# Design review: a minibinder for a bacterial GIY-YIG nuclease superfamily protein

Target, a bacterial GIY-YIG nuclease superfamily protein or a domain of it: MYFVYILQSQKDQSDYASITVDAEKRLLFNNAGYQRYTKAKIPWQIVRLEQFNNKREALIREREIKKKKSKRYIEWLIDCQNRGVVPTAVGAPGL

Starting binder: QKEREIEISDDGFRLIIKKIKEGELELEPKDSPTRVIIKFSPSSLTYVFKKTNASVEIQISIIKLIVKNQKKIEKLFKEFEKEQ

Backbone model:
């Protein structure tokens, strides 16, 4: 079981995405300050978790997320779902 | 207008799974305002954590419960699919 996860800093709203087999351990790791990039922006929360049965599919997905770097789109998508609104093209950020 | 709800729990941490619309379930912890949307696709399951002031410990408890109850979540999702 493989996860592609997206963290959002509660300090400055920046995003961090990576892959793991243990999302619990990764959330704790990043909030404990063991990684220099994430340390400066603690605390972190998981905002999105994508689960795959196949490592290859998870790696492909991680690369897609990192390449697109569509921070506004991802945050918009999560915000719509937090509000119970169906994300549609009409409400999408224009970039 | 009664929604189908199923409770899952682990070590006293409890949450309710309910259908919110076609292809989507919601996890509602009993002791937290945090909500998680589950979206099902042929290749993956997506868990969207609604923005809250939830502590890291609450999120950890939700993740543990998700991992331990994978088969129940998938079964429930398949049951709701058949209602199409």
């Amino acid at each position: 079981m493989y996860f592609v996860y997206i963290l959002q800093s509660q300090k400055d709203q920046s995003d961090y995405a990576s892959i793991t087999v243990d999302a619990e351990k990764r959330l704790l790791f990043n909030n404990a300050g063991y990684q220099r990039y994430t340390k400066a922006k603690i605390p972190w929360q998981i905002v999105r978790l994508e689960q795959f049965n196949n490592k290859r599919e998870a790696l492909i997905r991680e690369r897609e997320i990192k390449k697109k770097k569509s921070k506004r789109y991802i945050e918009w998508l999560i915000d719509c779902q937090n509000r119970g609104v169906v994300p549609t093209a009409v409400g999408a950020p224009g970039l | 207008q009664k929604e189908r709800e199923i409770e899952i729990s682990d070590d006293g941490f409890r949450l309710i799974i309910k259908k919110i619309k076609e292809g989507e379930l919601e996890l509602e912890p009993k002791d937290s305002p945090t909500r998680v949307i589950i979206k099902f696709s042929p290749s993956s399951l997506t868990y969207v954590f609604k923005k809250t002031n939830a502590s890291v410990e609450i999120q950890i408890s939700i993740i543990k419960l998700i991992v331990k109850n994978q088969k129940k979540i998938e079964k429930l999702f398949k049951e709701f699919e058949k209602e199409q």

All structures and binding effects here are computational predictions, not experimental measurements.

## Y47→F/F49→S/I60→V

The Y47→F/F49→S/I60→V variant is predicted to be a far weaker binder than the starting design, and it has no reliable pose. In the starting design, Y47 and F49 lie on the binder's fifth strand and form backbone hydrogen bonds with target L49 and V47, pairing with a target strand. Y47 also hydrogen-bonds to target Q51, F49 packs against target I46 and V47, and I60, on the binder's helix, rests on target E24, L27 and L28. The changes remove a hydroxyl, an aromatic ring and a methylene group together. Lost packing is a plausible cause, but no single change can be blamed.

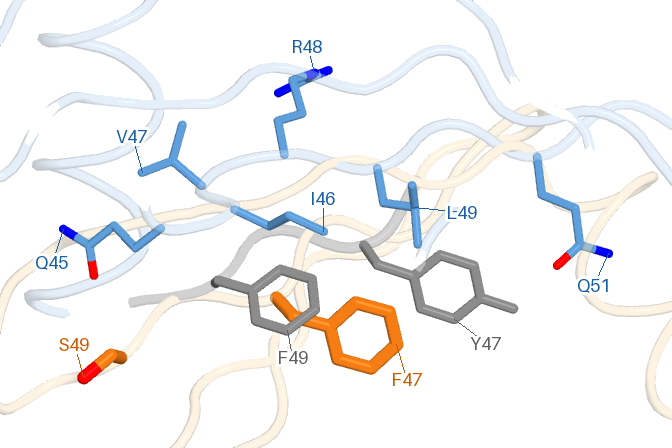
Y47→F and F49→S overlaid on the earlier pose near target I46, V47, L49 and Q51, with old side chains gray, new ones orange and target residues blue. Only one of the repeated predictions is pictured each time, with dashes for its possible hydrogen bonds; some don't hold up in repeat predictions, and the text doesn't count them.

## L45→K/I60→A

L45→K/I60→A appears to boost predicted binding. On the pairing strand, K45 keeps the leucine's backbone hydrogen bond and packing with target Q51, a polar neighbor that may suit lysine better. A60 touches only target L28. Elsewhere, binder K50 gains a backbone hydrogen bond to target Q45 and binder I63 reaches target I46, so the smaller residue may let the helix settle differently.

Binder S44 loses its packing on target F52, and the Y47 hydrogen bond to target Q51 and a salt bridge between binder K64 and target E24 also go. Neither change can be credited alone, and both carry forward in the best design so far.

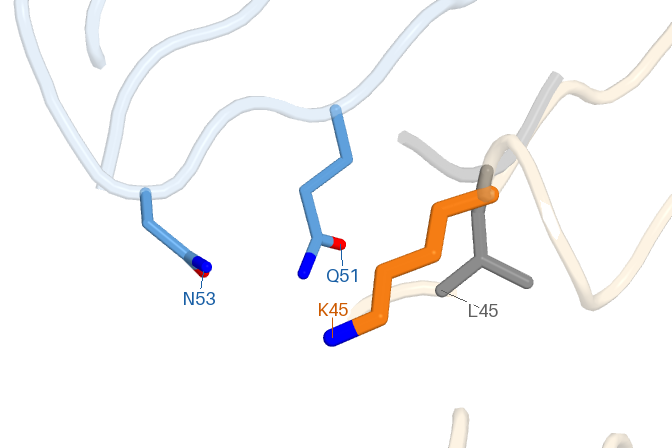
L45→K beside target Q51 and N53.

## E24→F/V67→I

The computed effect of E24→F/V67→I on binding is neutral. Binder position 24, on the third strand, has no lasting target contact with either side chain. On the binder's helix, V67 packs against target F3, and the longer isoleucine also reaches target L49. That extra hydrophobic contact brings no evident benefit, and neither change is kept.

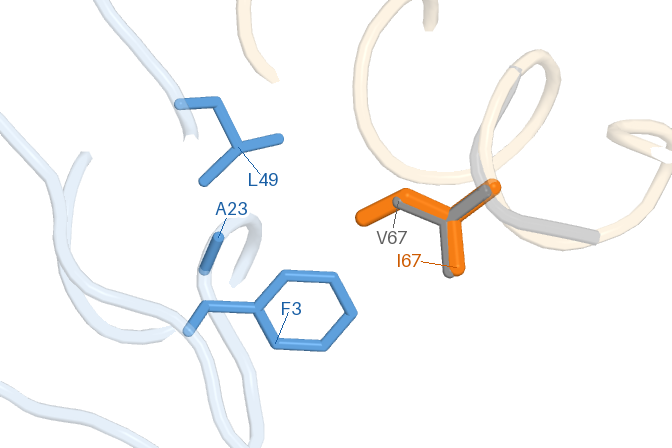
V67→I with target F3, A23 and L49.

## K51→Y/K64→Y/V67→P

Against the best design so far, K51→Y/K64→Y/V67→P comes out far worse in predicted binding. K51, in the loop after the pairing strand, only grazes the target, whereas tyrosine packs on target Q45 and I46 and hydrogen-bonds to the I46 backbone. However, the pose moves, and binder K50 and T52 lose their backbone hydrogen bonds to target Q45. Y64 still rests on target E24, while P67 nearly loses target F3. Proline lacks the backbone NH a helix needs, so both helix distortion and loop disruption are plausible causes.

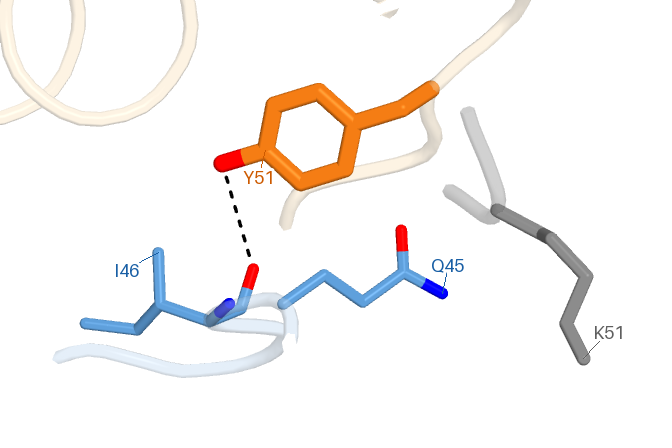
K51→Y near target Q45 and I46, with the old binder overlaid on the new pose.

## S44→A/Q59→S

The S44→A/Q59→S mutant looks like a large step backward in the model, with no dependable pose. Binder S44, in the loop before the pairing strand, only brushes target Q51. Q59 does more, reaching from the binder's helix to pack on target Q45 and hydrogen-bond to the backbone of target I46. Serine is probably too short to bridge that gap, which makes Q59→S the likelier cause, though it is not tested alone.

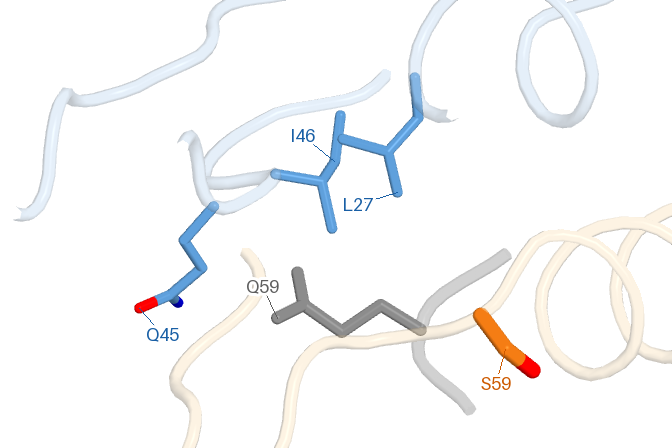
Q59→S overlaid on the earlier pose, with target L27, Q45 and I46.

## I16→K/E24→F/F77→L

For I16→K/E24→F/F77→L, the predicted outcome is a gain of affinity. The positions lie on the binder's second strand, third strand and helix, and none holds a steady target contact before or after. An effect on the binder's own fold is possible, but the contacts do not explain the gain. All three changes carry forward in the new best design so far.

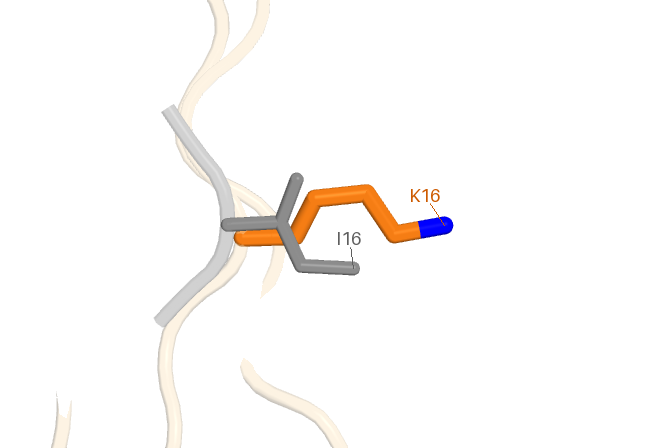
I16→K, with no target residue close enough to show.

## K45→E/K51→F/A60→Y

The K45→E/K51→F/A60→Y variant is predicted to bind far more weakly than the best design so far, and its pose is unresolved. Glutamate reverses the charge of the strand residue paired with target Q51, and could be repelled by nearby target E50. Phenylalanine puts a hydrophobic ring in the loop beside polar target Q13 and Q45. Tyrosine may crowd the spot where alanine meets target L28. Any of these could contribute.

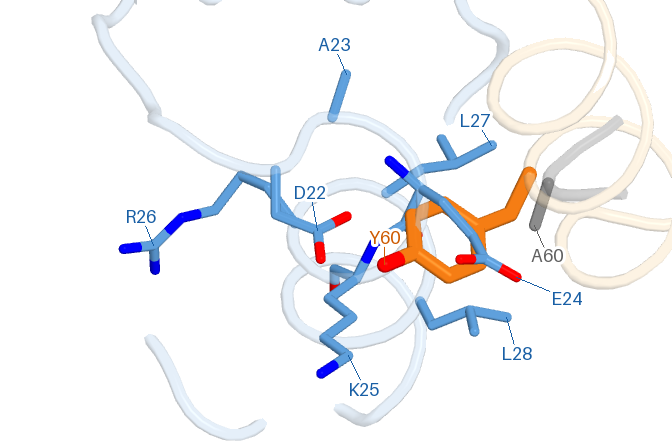
A60→Y overlaid on the earlier pose, beside target residues D22 through L28.

## I20→L/S55→P

I20→L/S55→P appears to be neutral for predicted binding. Neither binder position, on the second strand or in the loop just before the helix, keeps a target contact, although binder V48 gains packing on target Q81. Proline is generally easier to accommodate ahead of a helix than within one, which may explain the tolerance. The changes are not kept.

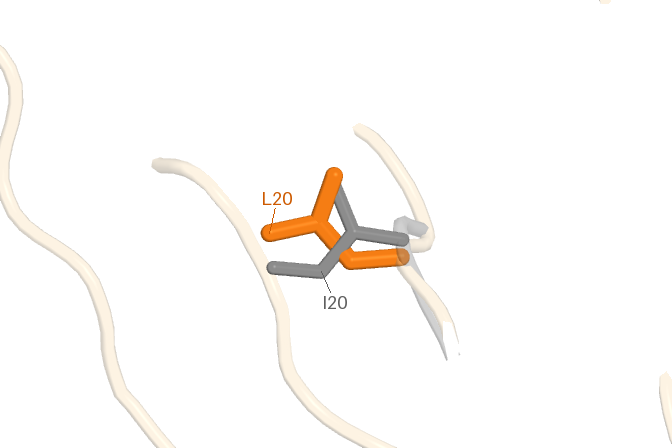
I20→L, with the old binder overlaid on the new pose and no target residue in range.

## L15→F/K21→S

The modelled effect of L15→F/K21→S on binding is detrimental. Both positions sit on the binder's second strand without steady target contacts, and the only interface difference is added packing of binder I63 on target L27. The contacts do not account for the loss, which may arise within the binder's fold.

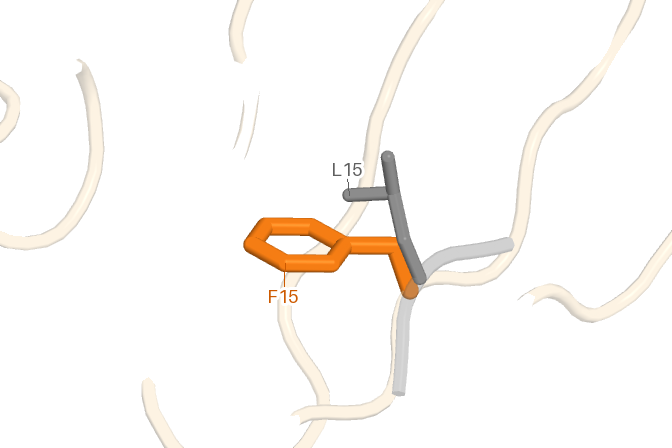
L15→F, with no target residue nearby to draw.

## V67→I/K78→E

Compared with the best design so far, V67→I/K78→E is equivalent in predicted binding. Binder I67 again adds target L49 to its contact with target F3, so this hydrophobic patch seems to accept either branched side chain. The charge reversal at position 78, farther along the binder's helix, involves no steady target contact. Neither change is adopted.

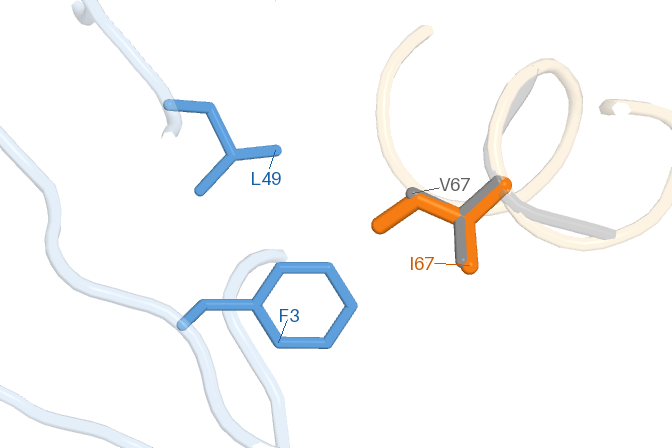
V67→I with target F3 and L49, the old binder overlaid on the new pose.

## F49→Y/K50→F/A60→R

In the prediction, F49→Y/K50→F/A60→R looks like a major setback. Binder residue 49 leaves target I46 and V47 for target Q81 and N82, giving up its backbone pairing. F50 packs on target I46 in place of the lysine's backbone hydrogen bond to target Q45. R60 keeps target L28 and adds a salt bridge with target E24, but the binder shifts.

Binder K45 loses its backbone bond to target Q51, binder T46 leaves target R48 and E50, and binder V48 now pairs with target L49. This suggests the strand has slipped out of register, a cost the new salt bridge does not cover.

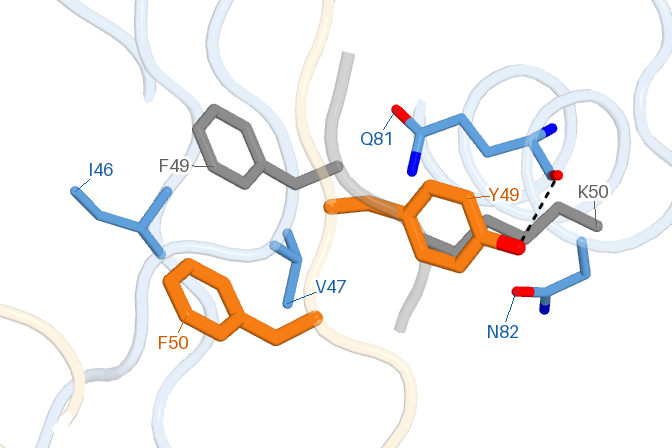
F49→Y and K50→F with target I46, V47, Q81 and N82, the old binder overlaid on the new pose.

## R35→K/K51→S/T52→K

The prediction for R35→K/K51→S/T52→K is a loss of affinity. Binder loop position 35 has no steady target contact, and S51, like the lysine, only skims target Q45. T52 packs on target Q45 and makes backbone hydrogen bonds to target Q10 and Q45, all of which K52 loses. The bond from binder K50 to target Q45 goes too. Binder F49 gains packing on target R48 and L49, but this apparently cannot replace the loop's hold.

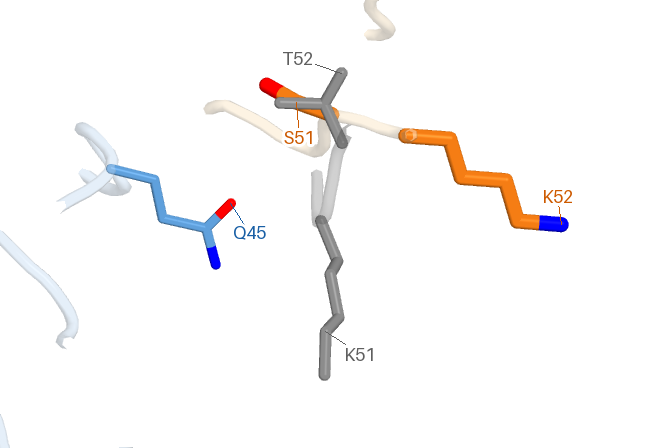
T52→K and K51→S near target Q45, with the old binder overlaid on the new pose.

## K51→S/T52→K

The K51→S/T52→K variant is computed to be a far weaker binder than the best design so far. S51 now hydrogen-bonds to target Q45, yet K52 again has no lasting contact and binder K50 again loses its backbone bond. The two loop changes are therefore enough to cause a predicted loss, perhaps because compact threonine helps shape the backbone for these bonds. The contacts do not explain why the drop is larger without R35→K.

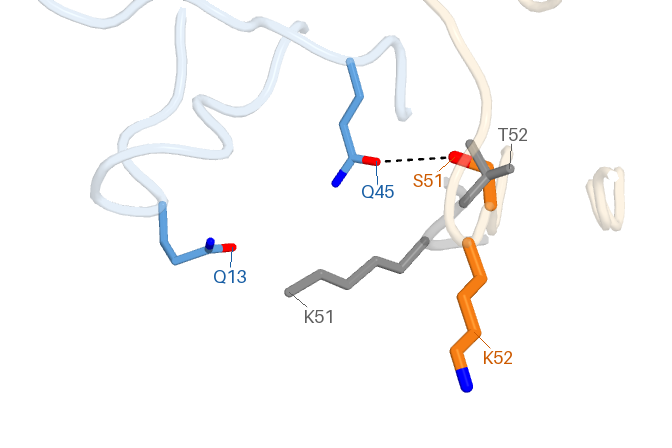
T52→K and K51→S with target Q13 and Q45.

## I20→L/P42→V

I20→L/P42→V appears to leave predicted binding unchanged, and is not kept. Neither the binder's strand position 20 nor its loop position 42 engages the target steadily. Binder Q70 loses its hydrogen bond to target Q51 without evident cost, so that bond may be dispensable.

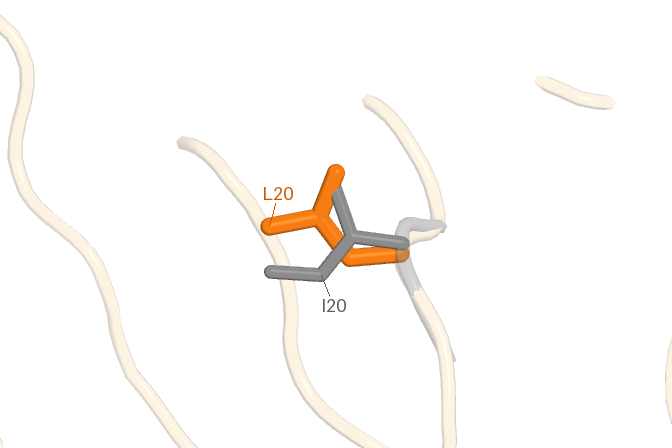
I20→L, with no target residue close enough to appear.

## P42→V/V67→I

The predicted effect of P42→V/V67→I on binding is neutral. Binder V42 makes no steady target contact, and I67 once more touches both target F3 and L49. Enlarging this contact still shows no benefit, so the best design so far stands.

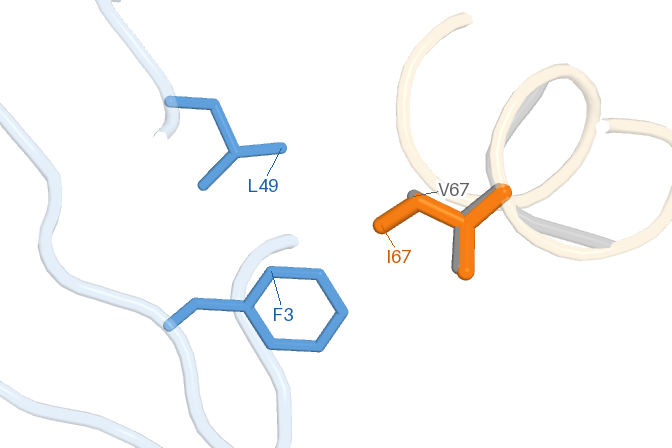
V67→I against target F3 and L49, with the old binder overlaid on the new pose.

## K51→L/V67→I/K78→E

Set beside the best design so far, K51→L/V67→I/K78→E is worse in modelled binding. V67→I/K78→E is neutral without the leucine, which points to K51→L. Leucine packs on target Q45 more than lysine does, but binder K50 and T52 lose their backbone hydrogen bonds to that residue, and T52 its packing. Since serine, tyrosine and leucine at position 51 all accompany loss of the K50 bond, lysine may matter by preserving the loop's shape.

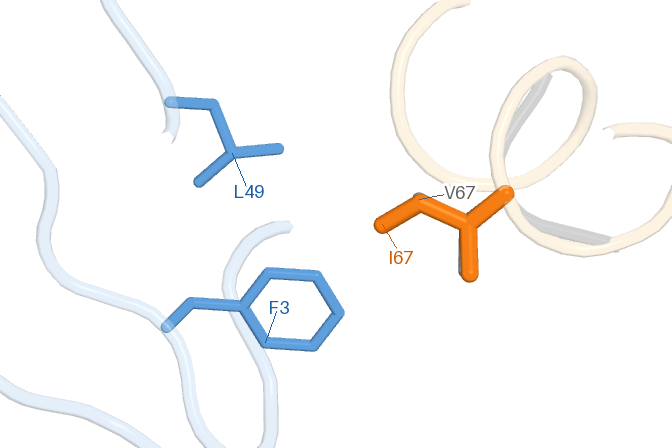
V67→I beside target F3 and L49, with the old binder overlaid on the new pose.

## V56→T/A60→E/Q70→S

The V56→T/A60→E/Q70→S mutant looks like a steep decline in predicted binding. All three positions lie on the binder's helix, where V56 packs on target L27 and N31 and A60 on target L28. Their replacements both move to target F29, and S70 trades the hydrogen bond to target Q51 for packing on target F3. In the shifted pose, binder I63 leaves target A23 and E24, and binder T52 loses its bond to target Q45. Polar groups probably suit the target's leucines poorly, and E60 may be repelled by target E24, though these effects are not separated.

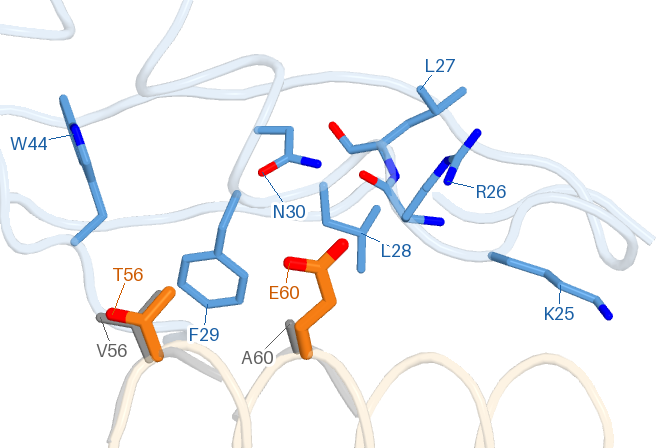
A60→E and V56→T near target L27, L28 and F29, with the old binder overlaid on the new pose.

## I20→L/I73→L

For I20→L/I73→L, no change in affinity is predicted. Both swaps keep size and hydrophobicity, at binder strand and helix positions without steady target contacts. Binder I63 loses its packing on target E24 at no apparent cost. Neither change is kept.

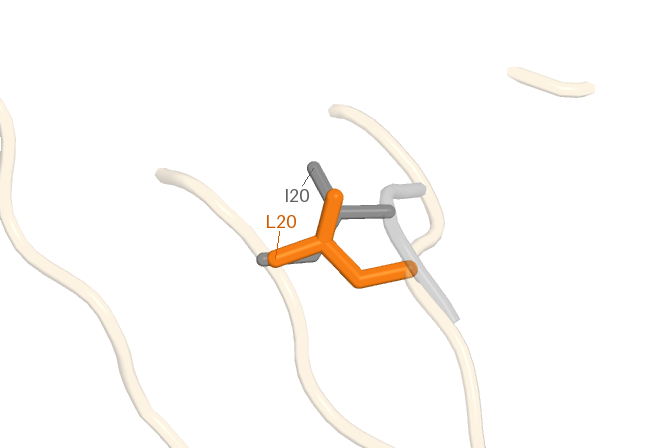
I20→L, with no target residue near enough to draw.

## The best design overall

The best design is the start plus I16→K/E24→F/L45→K/I60→A/F77→L. It is predicted to bind better than the start, with a confidently modelled interface.

Final sequence: QKEREIEISDDGFRLKIKKIKEGFLELEPKDSPTRVIIKFSPSSKTYVFKKTNASVEIQASIIKLIVKNQKKIEKLLKEFEKEQ

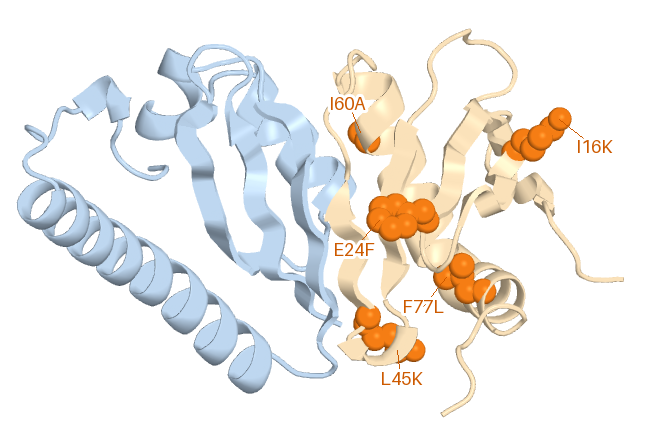
The final complex, with the target pale blue, the binder pale orange and side chains that differ from the start as orange spheres.

## What this target wants from a binder

The predictions favor a binder strand paired in register with the target's, with binder K45, Y47 and F49 bonding through their backbones to target Q51, L49 and V47. They favor keeping both aromatic rings, with F49 covering target I46 and V47, and T46 against target R48 and E50. In the following loop, they favor K50, K51 and T52, which hold on to target Q45 and Q10 through backbone hydrogen bonds at positions 50 and 52. Every variant that replaces K51 fares worse, even when the new side chain makes more contact.

On the binder's helix, they favor nonpolar V56, A60 and I63 against target A23, E24, L27 and L28, a long polar Q59 that reaches the target I46 backbone, and valine or isoleucine at 67 on target F3. Bulky or charged residues at 60, a shortened side chain at 59 and proline at 67 are best avoided, although each is seen only alongside other changes. Overall, the predictions favor preserving the strand register and loop hydrogen bonds over adding side-chain contacts.